Point mutations in a minibinder against a polyketide cyclase

The target is the polyketide cyclase / dehydrase and lipid transport protein from Actinomycetes.

Target sequence: MRGLARREFCLVLLRRMADLRPDLVAGALPRLGATRAEAHAAHTRWQALHHAPRAPRGLALRAAVLGPAERVEVRPFGDLELDVRHWPLPLWPHLRWEVVSTVEGAVLHEHLVRAPGSPVPPAADGRLRVWEHVVADVSGLPGAEEADPQVVTRWEVRLPSGDTAAFVWGLLQQVRR

Starting binder sequence: KRKVYFTDDPEFVRYLARDVKGYDNHTVEEKDDYTIYRLRTPEGGRILTITIREDKKTGKPSLKLIVEKAS

Folding the sequences together gives this model.
């Protein structure tokens, strides 16, 4: 279980992004030094880990795969205390993979967020930057409205312009009319 | 052991509500004054029961989370 590199985890994330941006995913594989076969194997291995009876579960699985977190904190939300961990990933040095879990290790949410201290790219005139902007960069815009999701990995935000910004794993993939 | 948590932090409740609504097996209960969204799902060797209540008049949400050991 230990030793699955952050590179291979990027391949897992890219599998869902290929549903919207197969062109960007294809370009990202050489940047990771990966083949399509390796990306397929990473996806298959990740799926198998969720069903393996001896594999760690929840947060422990993420920690085993991703290694030591760059940042760990506990955030209170009323009675709820949440473990929040960040890991860097090679494709998105300006972002972090965030895992939010109960203190017992049940993962509640996981997505890409802006790294602390990393500047938000300009969004003037509603020009959003694919694979740079994350949901929090957009959802705070005046008049932005989050849509109810069809699947847990996809988020959509209706922009003030009337366009729709589509996110996978919290990372912007496209803006469509 | 069964642990029960509450929060009414609106950003967090709406944040988690998005995930709940993305599951095929979540349920919705419409009441006169509020809507209840509920999900019961295995996660991390636990069973999570997430109940979100949205007040129809104020829009205020609240969340109850139950964490139990998987049997």

All structures and binding outcomes here are computational estimates, and none has been measured.

1. Binder residue D9 sits in a loop and rests against the target's F77. What happens if D9I offers that aromatic ring a hydrophobic neighbor? Prediction: binding is greatly reduced, and the starting sequence remains the working design. The candidate cannot be placed on the target with confidence, so there are no new contacts to explain the result. Aspartate often stabilizes a turn or the start of a helix, a job that isoleucine may be unable to take over.

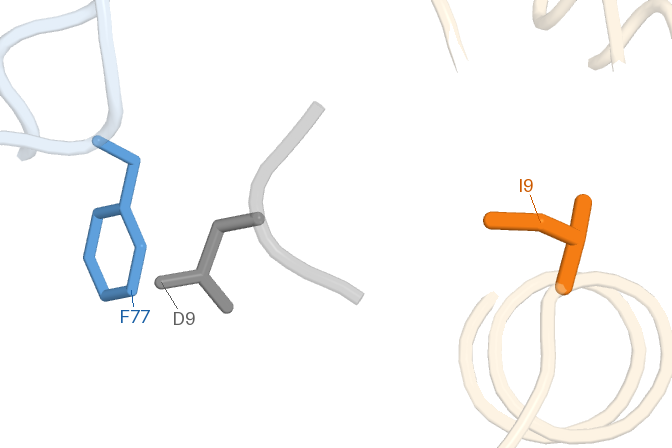
D9I overlaid on the earlier pose, with the old side chain in gray, the new one in orange and the target's F77 in blue. Only one of the repeated predictions is pictured each time, with dashes for its possible hydrogen bonds; the discussion ignores those that don't recur across predictions.

2. On the binder's third strand, E43 lies against target residues A106 and V107 and hydrogen bonds to the V107 backbone. Would E43I suit these nonpolar neighbors? Prediction: the mutation is strongly disfavored by the calculation. No reliable complex emerges. An isoleucine side chain cannot form a hydrogen bond, which suggests that nonpolar contact alone is not enough here.

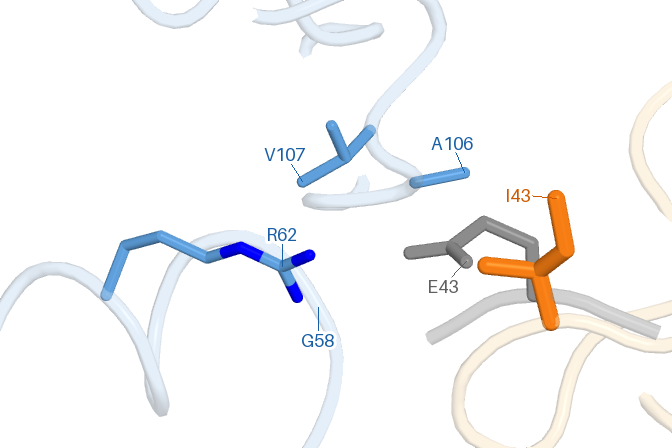
E43I overlaid on the earlier pose, with target residues G58, R62, A106 and V107.

3. G45, in a binder loop, only grazes the target's R57. What comes of putting a large ring there with G45W? Prediction: affinity decreases. The binding geometry becomes uncertain. Tryptophan can stack against arginine, but this loop may depend on glycine's flexibility or lack room for so much bulk.

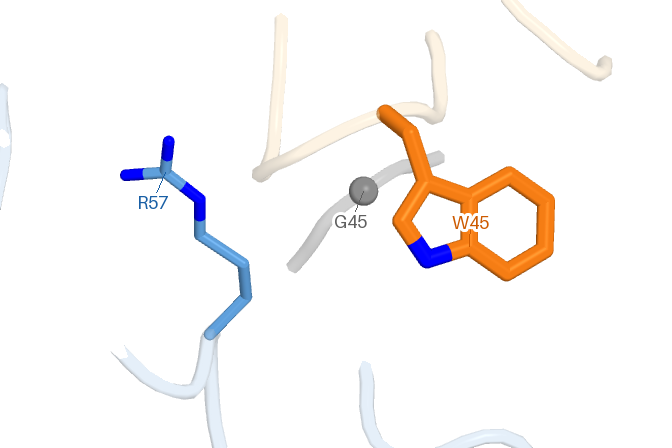
G45W beside the target's R57.

4. Can an aromatic ring, introduced by E43F, stand in for the glutamate that contacts the target's A106 and V107? Prediction: binding is sharply reduced. The model settles on no dependable arrangement. Phenylalanine offers more surface than isoleucine, yet it probably has the same shortcoming, with no polar group for the V107 backbone.

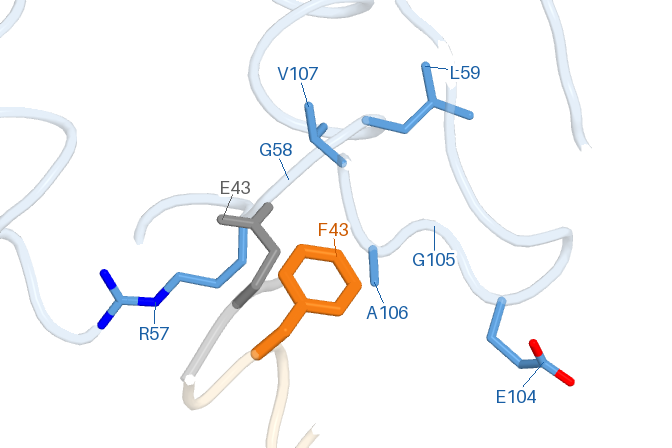
E43F among target residues including R57, E104, A106 and V107.

5. L65, on the binder's fifth strand, meets the target's L80. How does this leucine pair respond when L65F enlarges one partner? Prediction: the change is highly deleterious. With no trustworthy bound structure, the cause can only be inferred. A broad, rigid ring may not fit where leucine does, even though both are hydrophobic.

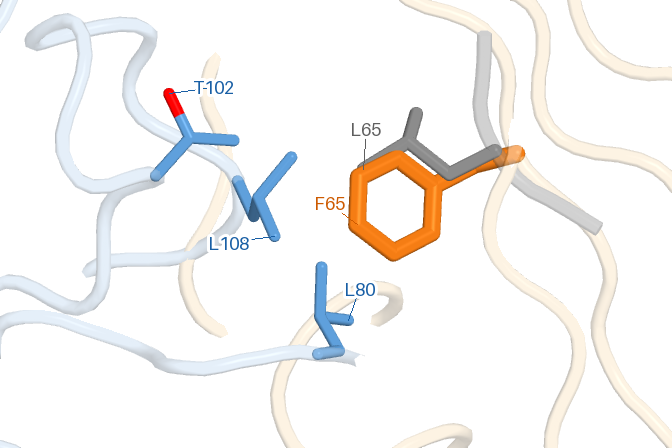
L65F superimposed on the earlier pose, with target residues L80, T102 and L108.

6. From the binder's first helix, F12 nestles against target residues F77, L80 and L82. What about the opposite exchange here, F12L? Prediction: affinity falls steeply. The candidate has no convincing placement on the target. Leucine is likely too small to span the hydrophobic patch that the phenylalanine ring covers.

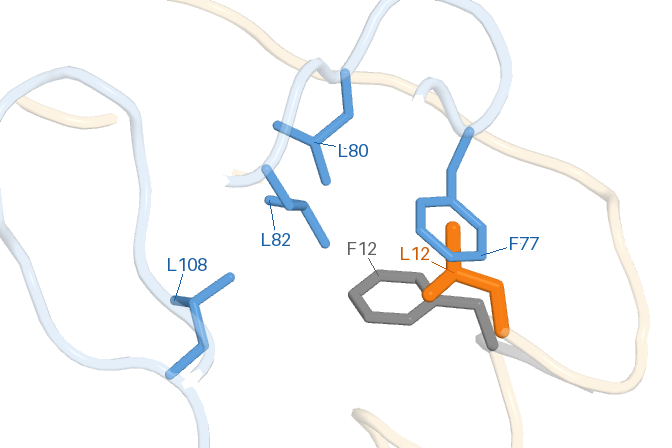
F12L superimposed on the earlier pose, with target residues F77, L80, L82 and L108.

7. F6, on the binder's first strand, pairs with the target's D79 through a hydrogen bond between their backbones. Does a side-chain change such as F6H matter here? Prediction: binding is improved, and this candidate becomes the working design. H6 keeps the pairing, and its backbone also hydrogen bonds to the D79 side chain. Since the added bond does not involve the histidine ring, the effect may be indirect, with a more polar residue letting the strand settle beside the acidic group.

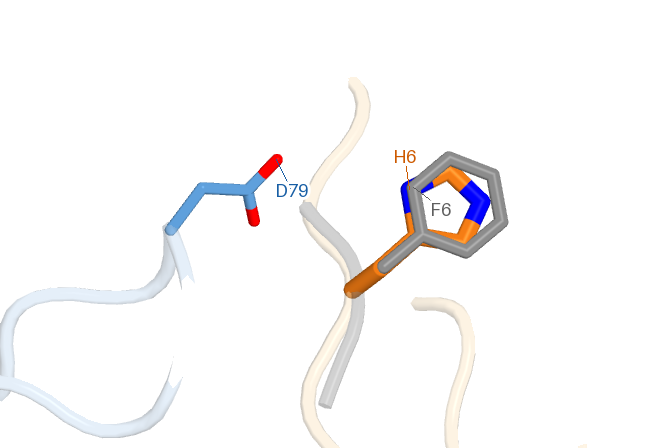
F6H next to the target's D79.

8. Next along that strand, T7 touches the target's F77 and hydrogen bonds to its backbone. Could the longer, charged side chain of T7K serve here? Prediction: the calculation strongly disfavors it relative to the working design, which now carries F6H. No reliable pose is found. Threonine suits strands and holds its hydroxyl close to the main chain, whereas lysine's amine probably reaches too far to make the same bond.

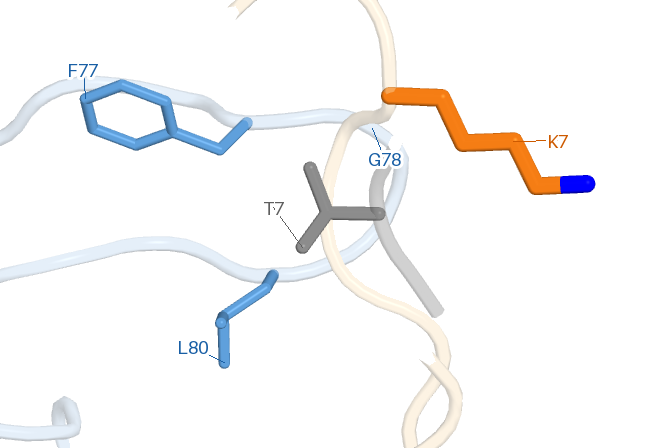
T7K laid onto the earlier pose, with target residues F77, G78 and L80.

9. E43Q keeps the shape of the binder's glutamate and removes its charge. What does that mean for a residue that leans on the target's A106 and bonds to the V107 backbone? Prediction: there is a large loss of affinity. The complex can no longer be modelled confidently. Because glutamine is similar in size and still polar, the result points to a need for the carboxylate itself, perhaps as a stronger hydrogen bond acceptor or as a negative charge near the target's R62.

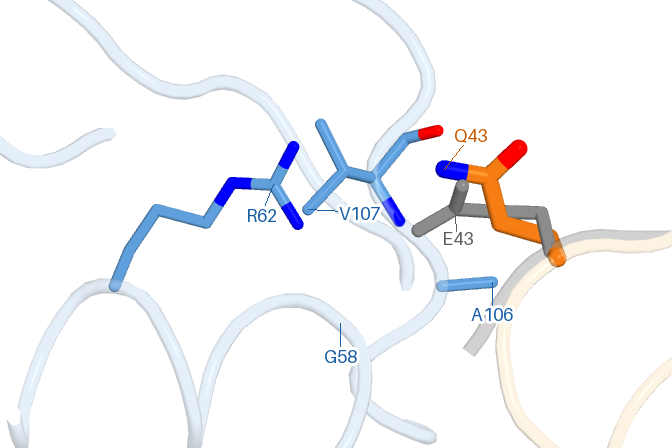
E43Q laid onto the earlier pose, with target residues G58, R62, A106 and V107.

10. L16, in the binder's first helix, contacts the target's L108. What follows if L16F adds aromatic surface? Prediction: binding is reduced, so leucine stays. F16 still meets L108 and also reaches the target's V100 and H109, so the contacts alone do not explain the decline. The ring may crowd its surroundings, and touching more of the target need not mean fitting it better.

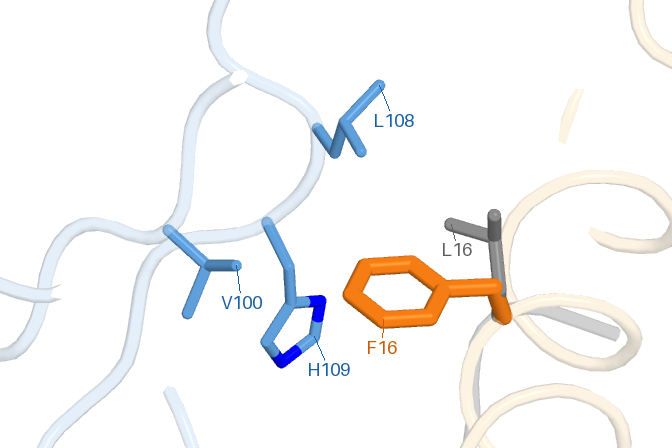
L16F with target residues V100, L108 and H109.

11. One helical turn along, the binder's D19 rests on the target's H109 and hydrogen bonds to it. How does the neutral amide of D19N compare? Prediction: the mutation is strongly deleterious. It leaves no credible bound arrangement to inspect. Asparagine may be a poorer partner for this histidine while remaining a polar group that is costly to bury.

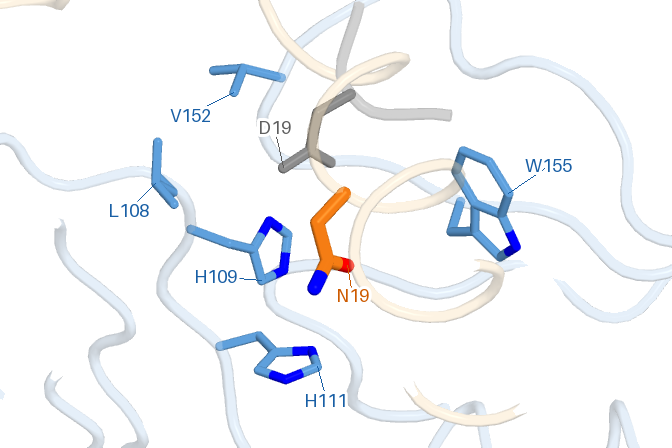
D19N with target residues L108, H109, H111, V152 and W155.

12. In the working design, Y15 on the same helix lies against the target's H109, H111 and W155 and hydrogen bonds to H111. Is Y15W, which trades the hydroxyl for a larger ring system, a good exchange? Prediction: affinity increases greatly, and Y15W joins F6H in the working design. W15 stays against H109 and W155 but gives up the contacts with H111. Elsewhere, binder residues R18, K21 and V67 gain packing against target residues E146, D148 and E104, respectively. The indole may fill this site better and seat the whole binder more closely, outweighing the lost hydrogen bond.

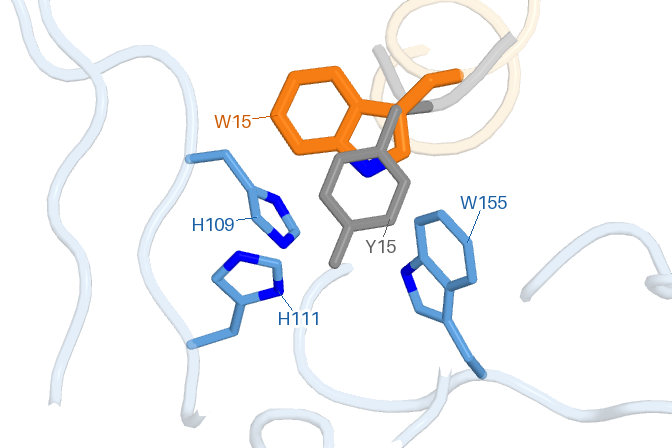
Y15W with target residues H109, H111 and W155.

13. R46, on the binder's fourth strand, makes only glancing contact with the target's E104. What is the effect of making it hydrophobic with R46L? Prediction: binding is much weaker than for the working design. The candidate's position on the target is unresolved, and so slight a contact hardly accounts for that. Arginine may attract E104 from a distance, or it may support the binder's own fold.

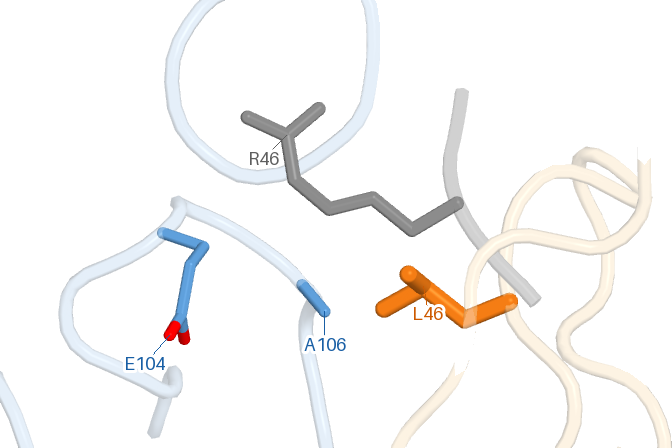
R46L overlaid on the earlier pose, with target residues E104 and A106.

14. Suppose E43W puts tryptophan against the target's A106 and V107. Does a larger ring make up for a hydrogen bond here, as it seems to at binder position 15? Prediction: the candidate is heavily disfavored. No well-defined complex results. As with isoleucine and phenylalanine, nonpolar surface appears to be no substitute for the carboxylate.

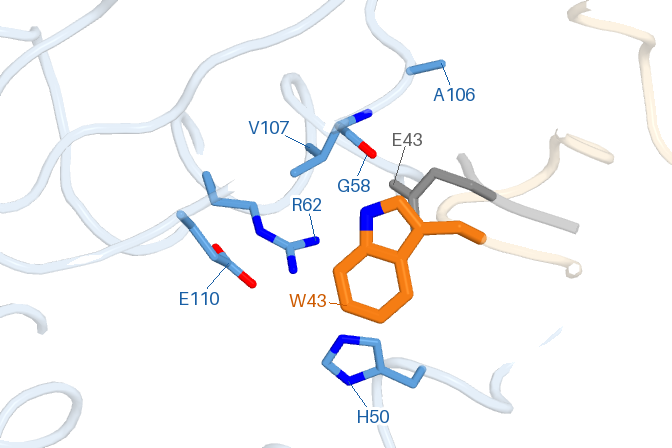
E43W among target residues including R62, A106, V107 and E110.

15. E43R keeps a long, polar side chain beside the target's A106 and V107, but with the opposite charge. How is that received? Prediction: affinity decreases sharply. The modelled placement is unreliable. Arginine donates hydrogen bonds where glutamate accepts them, and it could be repelled by the target's R62. Every replacement tried here removes the acidic group, which is the simplest explanation for their shared outcome.

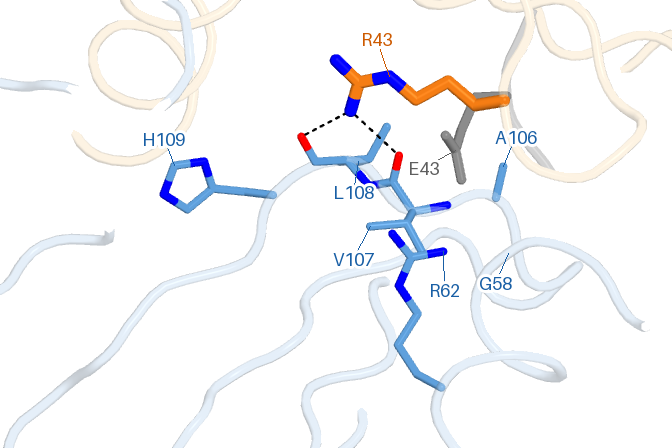
E43R among target residues including R62, A106, V107 and H109.

16. D19I exchanges the binder's hydrogen bond to the target's H109 for a purely hydrophobic side chain. Which way does the balance tip? Prediction: binding is improved, and D19I enters the working design. I19 keeps contact with H109 and also reaches the target's W155. Binder G22 gains a hydrogen bond between its backbone and that of target V152, while binder T7 loses its bond to the target's F77 backbone. Taken with D19N, this suggests that the site accepts either a charged partner for H109 or hydrophobic packing against the rings, and asparagine supplies neither.

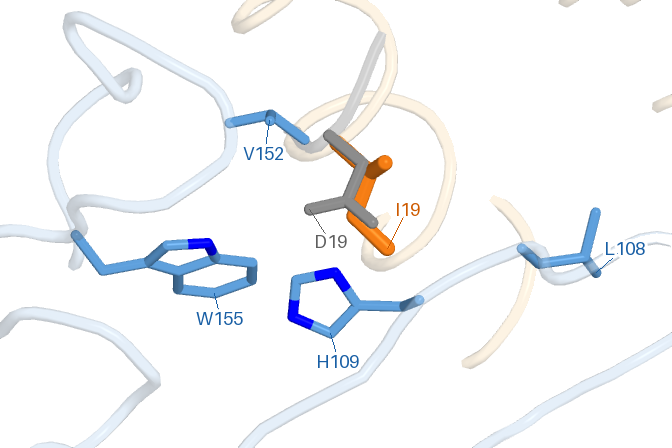
D19I with target residues L108, H109, V152 and W155.

The best design overall carries F6H, Y15W and D19I. Its predicted binding is greatly improved over the start, and its interface is modelled with confidence.

Final binder sequence: KRKVYHTDDPEFVRWLARIVKGYDNHTVEEKDDYTIYRLRTPEGGRILTITIREDKKTGKPSLKLIVEKAS

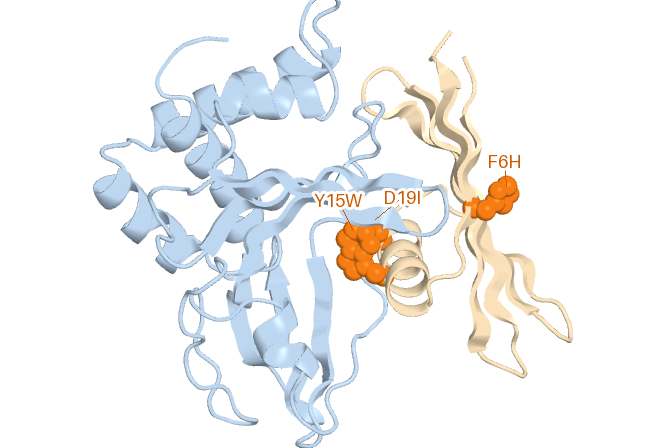
The whole final complex, with the target in pale blue, the binder in pale orange and the side chains of F6H, Y15W and D19I as orange spheres.

What, then, does this target want from a binder? At the hydrophobic patch formed by its F77, L80 and L82, the predictions favor phenylalanine at binder position 12, flanked by T7, D9 and L65. Alongside, the binder's first strand pairs with the target's D79, with histidine preferred to phenylalanine at position 6.

Around the target's H109, the predictions favor a large aromatic residue at position 15 and a branched hydrophobic one at 19. In the final model both touch H109, with W15 also meeting the target's V100 and I19 its W155. The binder's R18 and K21 add salt bridges to the target's E146 and D148, though no candidate tests them. At the target's A106 and V107, glutamate at binder position 43 is strongly preferred to every alternative tried.

The calculations argue against removing that carboxylate, shrinking F12, or enlarging L16 or L65 to phenylalanine. They also disfavor lysine at 7, asparagine at 19, and the hydrophobic replacements tried for D9, G45 and R46. Among these candidates, added hydrophobic bulk is predicted to help only at positions 15 and 19.